The surface of thymidine kinase covered by this 63-residue minibinder spanned one face of a helix, the adjacent β-strands and several loops, including the N-terminus. It combined aromatic and aliphatic side chains with polar and charged groups. All structures and binding outcomes described here came from computational prediction, and none was measured.

Target sequence: MSKIYYIYGVMNAGKSTELLQIDHNYLSNNMQTLLLKSSVDTRDSAVEIVSRLGLRKKALQLDDNTVDGIIEHIKQNNYACILIDESQFLSSNTIWKLSDVCDEYGVPMMFFGLKTDYMGHLFEGSKTLLEIADNYRELKTVCWCGKKATMILLEGENGQIVKFGNSIHLGDSEYHSVCRKHWKAGQVRPNH

Starting binder sequence: RPRLSRAQLRQGYRELREFARRNGLSPAQFRQMWRAFLREGRDMTKPEMFAFFYGEYPRYDQQ

The two are predicted to dock like this:
């Protein structure tokens, strides 16, 4: 039976790099994948998946407005796997609709994204994936202190730590992946 | 979905062995992965087999 996979990690854990590597491996074995990306920011090219290493590949925008058309496209093609980036931004409805396609058409789906926002709360898409995915895999990275990074801390202008606001920040704010101890302390670097 | 034939199982073993070699899995890790595949994957397609390898067996962590 085809499965739904949730691959999560904090910022800079290598999620998009992993996604693009998997796509490459399928292609090298003469199997095609469909690349999808959710984006709430239209200032950038929302139709590409870009890794920190500069690898990039075209993807289709996935949201509540596009999901039905994308589903019909999947039904008309023989994709080996569906790879979805920025999955934390998806609605519960979009994820459930894709789960029906996975089950009915036997196509594996791998959702990549954050788990919690900088306030430590689940995104809507992350909550839904934790509820319904068949498998969960954490991509690991480290806090500045050397311990496992599990949370995201937002540093605003002038180095002030932001712990309240909208779950999505656009602009020049800087996100830091830290352990829970340093998240609670508001400490994004040694010597505070 | 059809069960994998003996020929498809031999093909799957070869492909998993090549995957293990490319990703530096130890022989013990390969055997564990193959046993897990046989328990769950006798009814898997080739696309599902690749998703199983990438979704259920993590890449090696650093020391």
């Amino acid at each position: 039976m085809s499965k739904i996979y949730y691959i999560y990690g904090v910022m800079n854990a290598g999620k998009s790099t992993e996604l693009l590597q998997i796509d490459h491996n399928y292609l090298s074995n003469n199997m095609q994948t469909l690349l999808l990306k959710s984006s709430v920011d239209t200032r950038d090219s929302a139709v590409e998946i870009v890794s920190r290493l500069g690898l990039r590949k075209k993807a289709l925008q996935l949201d509540d407005n596009t999901v039905d058309g994308i589903i019909e496209h999947i039904k008309q093609n023989n994709y080996a796997c569906i790879l979805i980036d920025e999955s934390q931004f998806l609605s519960s409805n979009t994820i459930w609709k894709l789960s029906d396609v996975c089950d009915e058409y036997g196509v594996p789906m791998m959702f990549f994204g954050l788990k919690t926002d900088y306030m430590g709360h689940l995104f809507e898409g992350s909550k839904t994936l934790l509820e319904i995915a068949d498998n969960y895999r954490e991509l690991k990275t480290v806090c500045w202190c050397g311990k496992k990074a599990t949370m995201i801390l937002l540093e605003g202008e002038n180095g002030q730590i932001v712990k309240f606001g909208n779950s999505i920040h656009l602009g020049d704010s800087e996100y830091h992946s830290v352990c829970r101890k340093h998240w609670k302390a508001g400490q994004v670097r040694p010597n505070h | 979905r059809p069960r994998l034939s003996r020929a498809q199982l031999r093909q799957g073993y070869r492909e998993l062995r090549e995957f293990a070699r490319r990703n530096g899995l130890s022989p013990a890790q390969f055997r564990q992965m193959w046993r897990a595949f046989l328990r769950e994957g006798r009814d898997m397609t080739k696309p599902e087999m690749f998703a199983f390898f990438y979704g259920e067996y993590p890449r090696y962590d650093q020391q």

The starting binder engaged the target mainly through helix 3. Binder residues K46, P47, F50, A51 and Y54 covered a patch that included target I22, Y26, M31 and P108. Binder E40 and E56 formed salt bridges with target K3, and binder R59 paired with target E18. Each variant was built on, and compared with, the best design up to that point, termed the parent sequence.

The mutation P58E, in helix 3, ranked about level with the parent sequence. Proline had rested against target R137, and glutamate did likewise without forming a salt bridge. Other contacts appeared, including a hydrogen bond from binder Y57 to target R137, but placing an acid beside this arginine brought no net benefit. The mutation was not retained.

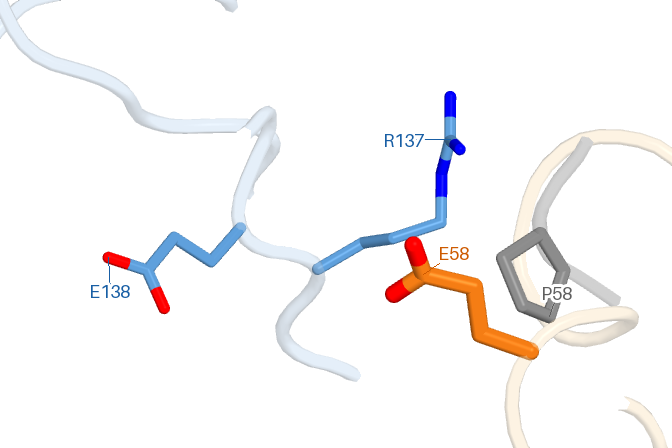
P58E is shown with target R137 and E138, with the old side chain in gray, the new one in orange and target residues in blue. Each close-up shows one of several predicted models, with close polar atoms joined by dashes; some don't hold up in repeat predictions, and the text doesn't count them.

F50Q, also in helix 3, was strongly disfavored by the calculation. The phenylalanine ring had lain against target Y26, N29 and M31, whereas the variant could not be placed reliably on the target. A polar amide probably made a poor substitute on a surface formed largely by a tyrosine ring and a methionine. F50 was kept.

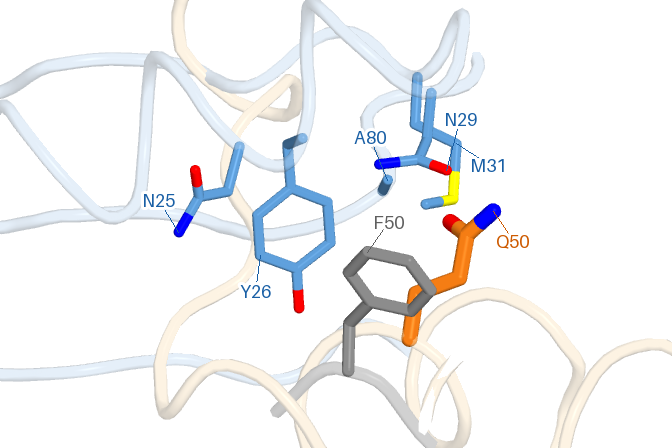
F50Q is superimposed on the parent pose, with target N25, Y26, N29, M31 and A80.

Together, F50Y, Y54H and P58Q in helix 3 left the ranking essentially unchanged. Binder Y50 preserved the phenylalanine's contacts and added a hydrogen bond to target N29. Binder H54 still met target I22 and hydrogen-bonded to N25, and it gained contact with target M110 while losing a backbone hydrogen bond to R137. Binder Q58 stayed against that arginine. Rings at positions 50 and 54 appeared to preserve the interface, although individual gains and losses could have cancelled. The parent sequence stood.

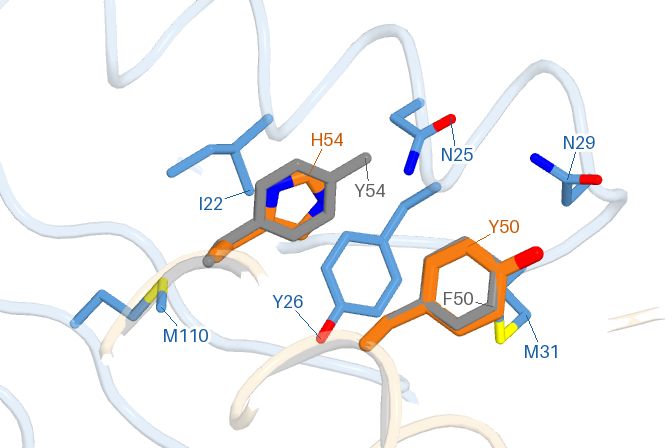
Y54H and F50Y are shown with target I22, N25, Y26, N29, M31 and M110.

The single mutation Y54I underperformed in silico and was discarded. Tyrosine had contacted target I22 and N25, hydrogen-bonding to the latter, and no dependable binding mode emerged with isoleucine. A shorter, branched side chain with no polar group may have been unable to serve both the aliphatic and the amide portions of this site.

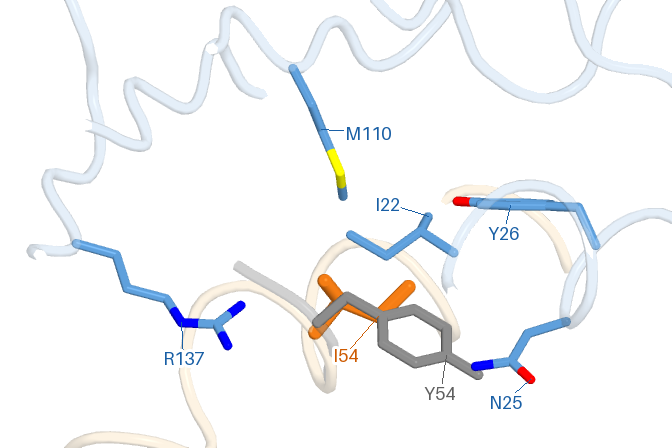
Y54I is shown with target I22, N25, Y26, M110 and R137.

The helix 3 combination K46Y, G55F and P58E outperformed the parent sequence in silico by a wide margin. Binder G55 had only grazed the target strands, whereas F55 lay against target Y5, I7, N135, Y136 and R137 and made a backbone hydrogen bond to R137. Binder Y46 maintained the lysine's contact with target M31. Binder E58 now formed a salt bridge with target R137, despite lying near the like-charged target E18. Binder Y54 rearranged its hydrogen bonds and reached target Y26, while binder E56 lost its salt bridge to target K3.

Filling the space above the strands with a large hydrophobic ring was a plausible source of the gain, particularly as P58E alone had been neutral. However, neither G55F nor K46Y was tested separately, so the credit belonged to the set. All three mutations entered the parent sequence.

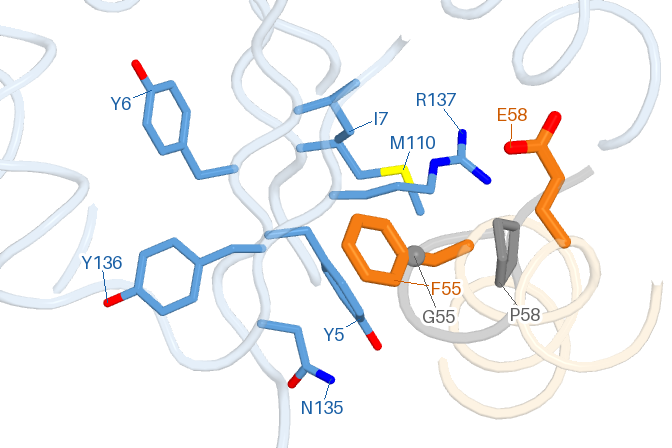
G55F and P58E are shown with target Y5, Y6, I7, M110, N135, Y136 and R137.

F52W, in helix 3, was predicted to stabilize the complex and was carried forward. Phenylalanine had made only glancing contact with target Y5, and tryptophan was similarly peripheral to target K3 and Y5. The salt bridge from binder E40 to target K3 disappeared, as did a hydrogen bond from binder Y54 to target N29. These contacts did not explain the improvement, though the larger ring might have helped support the binder's own fold.

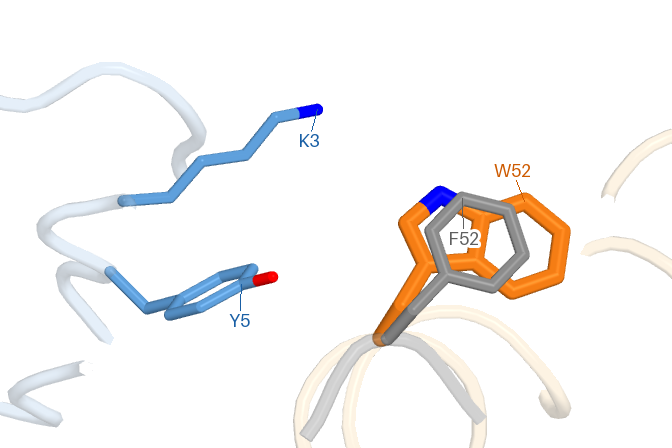
F52W is shown beside target K3 and Y5.

Introduced alone into this parent sequence, F50Y ranked lower. Tyrosine covered target Y26, N29 and M31 as phenylalanine had, but without the hydrogen bond to N29 seen in the earlier combination. Binder E48 also shifted its hydrogen bonds from target S2 to K3 and Y5. A hydroxyl with no partner on the target may have carried a desolvation cost, and phenylalanine was retained.

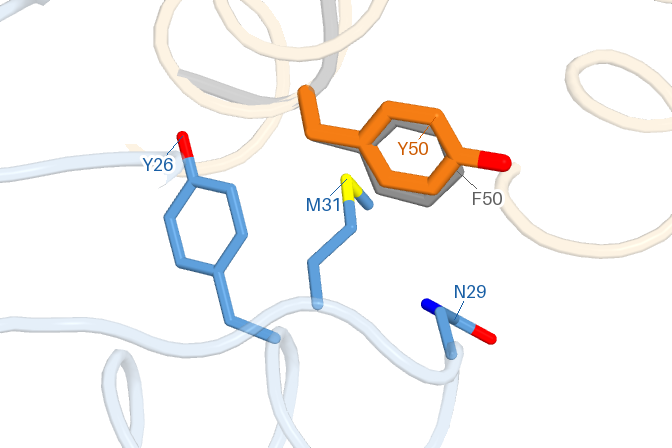
F50Y is shown with target Y26, N29 and M31.

The calculation was indifferent to Q32R, in helix 2. Neither glutamine nor arginine made persistent contact with the target, so the added charge presumably lay too far from the interface to matter. The mutation was not adopted.

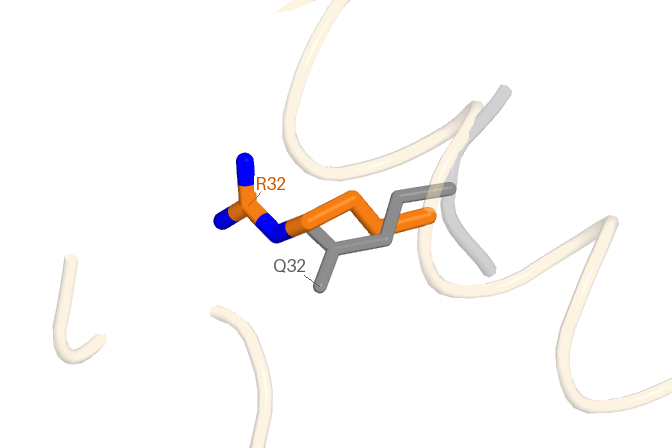
Q32R is shown with no target residue near enough to be drawn.

A variant carrying Y46P, P47A and F55R in helix 3 was much less likely to bind, by the model. In the parent sequence, binder Y46 and P47 had covered target M31, with P47 also reaching target Y26 and A80, while binder F55 had occupied the strand surface. The variant had no well-defined placement and was rejected. Arginine at position 55 would bring a positive charge near target I7 and R137, a plausible penalty that could not be separated from the effect of moving the proline.

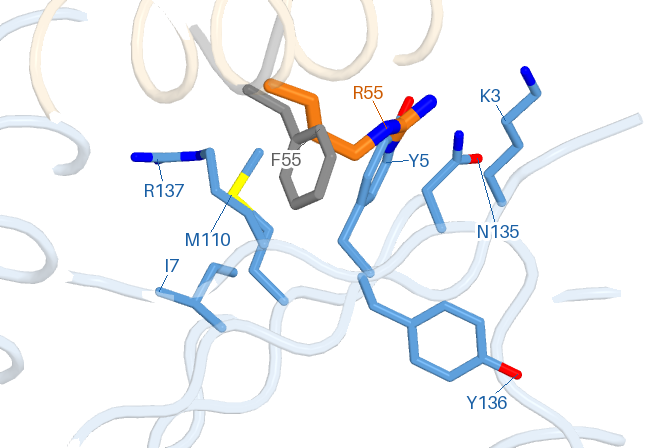
F55R is superimposed on the parent pose, with target K3, Y5, I7, M110, N135, Y136 and R137.

F50I, A51V and F55Y, all in helix 3, together ranked far below the parent sequence and were dropped. Binder A51 had fitted against target P108, with a backbone hydrogen bond to target Y26, between the sites held by the two phenylalanines. No trustworthy contacts could be assigned after mutation. Valine may have crowded this space, or the new hydroxyl may have been poorly accommodated near target I7, and the loss of the ring at position 50 could also have contributed.

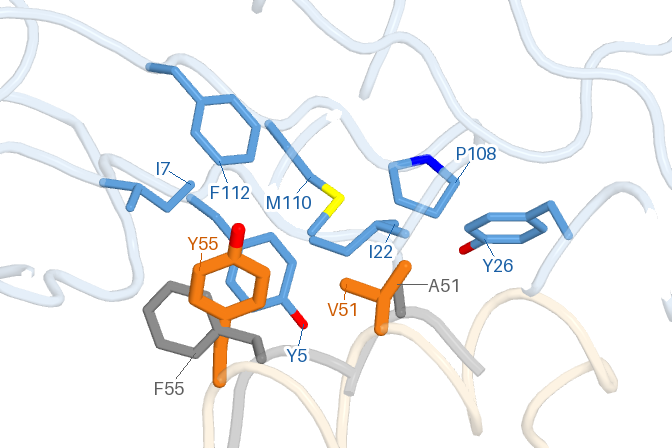
F55Y and A51V are shown with target Y5, I7, I22, Y26, P108, M110 and F112.

In helix 1, E15M was predicted to destabilize the complex substantially. Both glutamate and methionine touched target N29, so the local contact did not account for the result. Binder Y54, however, left target N25 and Y26 for target E18, and binder F55 picked up target M110. The mutation may have acted indirectly by changing how helix 3 was seated. E15 remained in the parent sequence.

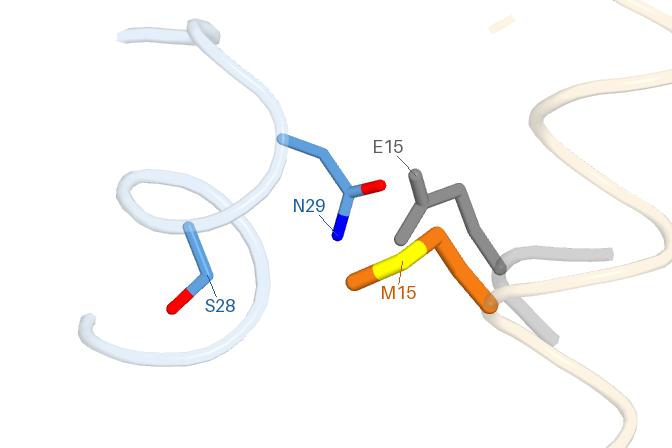
E15M is shown beside target S28 and N29.

Combining A51S, F55L and E58M in helix 3 gave a variant that greatly underperformed in silico. The original residues had supplied the close fit to target P108, the aromatic cover over the strands and the salt bridge to target R137, respectively. The variant's bound arrangement was uncertain. Serine added polarity, leucine offered less surface than phenylalanine and methionine removed a charge, any of which could have mattered. None was kept.

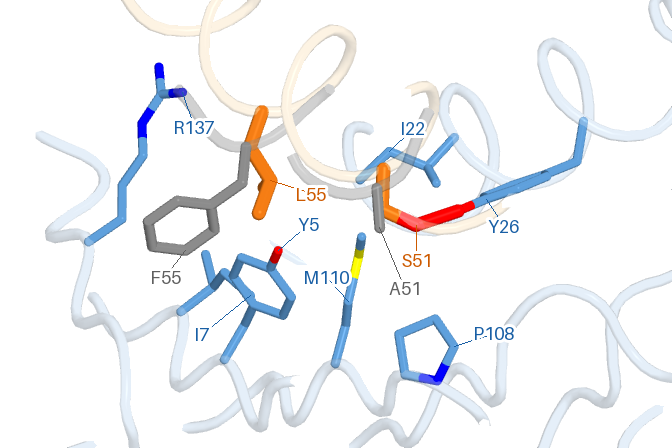
F55L and A51S are shown with target Y5, I7, I22, Y26, P108, M110 and R137.

P47K, A51Y and F55S, again in helix 3, were heavily disfavored by the calculation. The model found no convincing complex to replace the parent's contacts with target M31, A80, P108 and the strands. This set put a bulky ring where alanine had fitted closely and a small polar group where phenylalanine had covered a broad surface, which probably spoiled the match in shape. The parent sequence was unchanged.

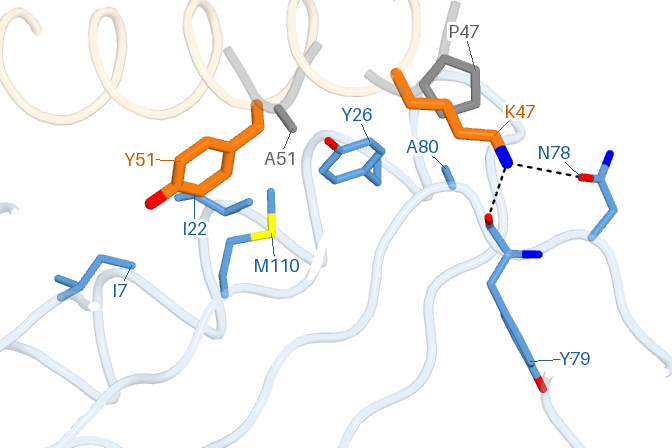
P47K and A51Y are shown with target I7, I22, Y26, N78, Y79, A80 and M110.

With F19Q in helix 1, the binder ranked much lower, and the mutation was set aside. Both side chains only brushed target N25. As with E15M, binder Y54 withdrew from target N25 and Y26 and moved to target E18, this time also hydrogen-bonding to target R137. F19 may therefore have buttressed the binding helix from within the binder. In both variants, new hydrogen bonds apparently failed to compensate for the displacement of Y54.

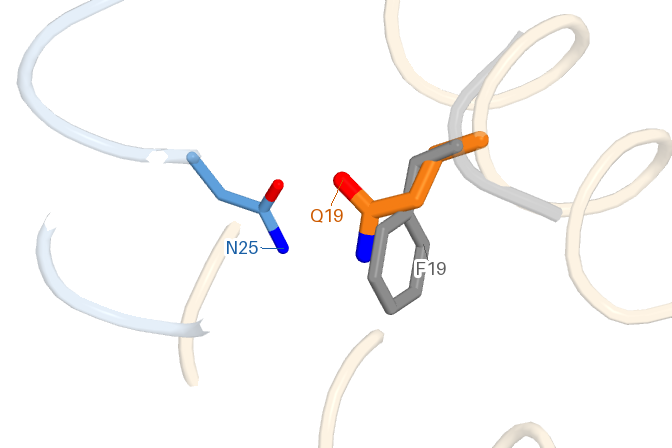
F19Q is shown beside target N25.

The helix 3 mutations E48H, A51M and Y54M made binding far less likely, by the model, and were not retained. Binder E48 had hydrogen-bonded to target S2 and, along with binder A51, had contacted target P108, while binder Y54 had lain along the target helix. The variant could not be positioned with any certainty. Disrupted hydrogen bonding, crowding at position 51 and removal of the tyrosine ring were all possible causes.

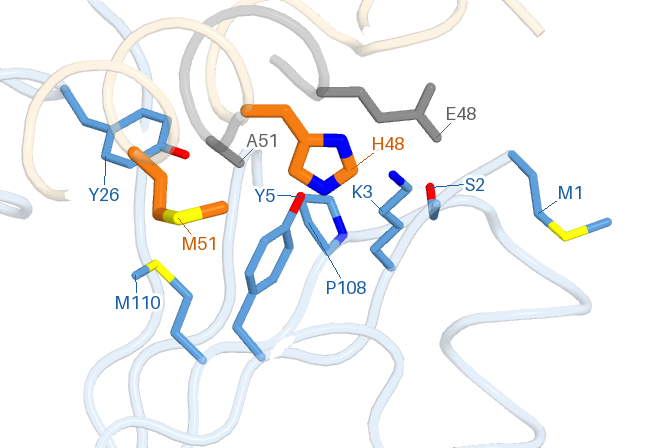
E48H and A51M are shown with target M1, S2, K3, Y5, Y26, P108 and M110.

P47V, F50I and E58K in helix 3 performed on a par with the parent sequence in silico. Binder V47 kept target A80 and gained P108 but gave up Y26 and M31. Binder I50 held target Y26 and M31 without reaching N29. Binder K58 remained against target R137 and formed its salt bridge with target E18 instead. Elsewhere, binder A51 lost its hydrogen bond to target Y26, and binder Y54 exchanged contact with target I22 for a hydrogen bond to N29.

In this context an aliphatic residue was thus tolerated at position 50, and the charge reversal was probably accommodated because position 58 lay within reach of both an acid and a base. With no clear gain, the parent sequence was kept.

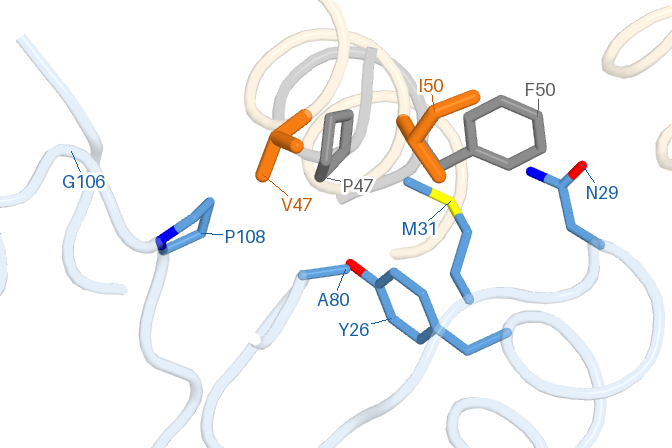
P47V and F50I are shown with target Y26, N29, M31, A80, G106 and P108.

F50R was predicted to destabilize the complex severely and was rejected. Phenylalanine had covered target Y26, N29 and M31, but arginine yielded no credible bound structure. As with glutamine, a strongly polar end group was probably costly to bury on this patch, which offered no acidic partner for the charge.

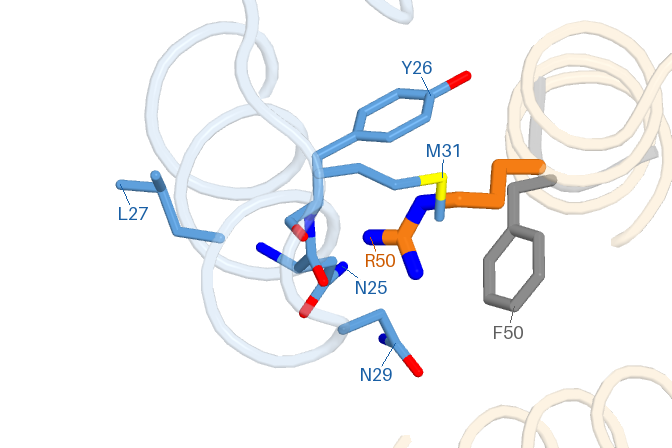
F50R is superimposed on the parent pose, with target N25, Y26, L27, N29 and M31.

The best design overall carried K46Y, F52W, G55F and P58E. It ranked far higher than the starting binder, and its interface was predicted with confidence.

Final binder sequence: RPRLSRAQLRQGYRELREFARRNGLSPAQFRQMWRAFLREGRDMTYPEMFAWFYFEYERYDQQ

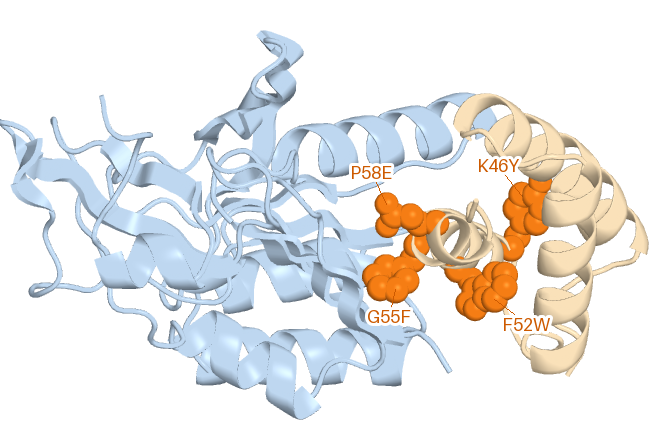
The final complex is shown with the target in pale blue, the binder in pale orange and the side chains that differ from the start as orange spheres.

Taken together, the predictions favored a binder helix that laid hydrophobic side chains across both the target helix and the neighboring strands. Binder position 50 was best served by phenylalanine against target Y26 and M31. Isoleucine was tolerated there in one combination, tyrosine alone was disfavored, and glutamine and arginine were strongly disfavored. Position 54 appeared to suit a hydrogen-bonding ring beside target I22 and N25. Phenylalanine at position 55, over target Y5 and I7, and a small alanine at position 51, against target P108, completed the core. Every variant replacing either ranked far lower, although each also carried other mutations.

Around this core, the favored design placed binder Y46 and P47 against target M31, binder E48 at target S2 and binder E58 at target R137, with position 58 accepting several kinds of side chain. Residues with little direct contact also mattered, since the calculation preferred tryptophan at position 52 and the original E15 and F19 in helix 1. The predictions argued against strongly polar groups at position 50, isoleucine at position 54 and changes that drew binder Y54 away from target N25 and Y26. More tentatively, they argued against added bulk at position 51 and smaller or more polar side chains at position 55.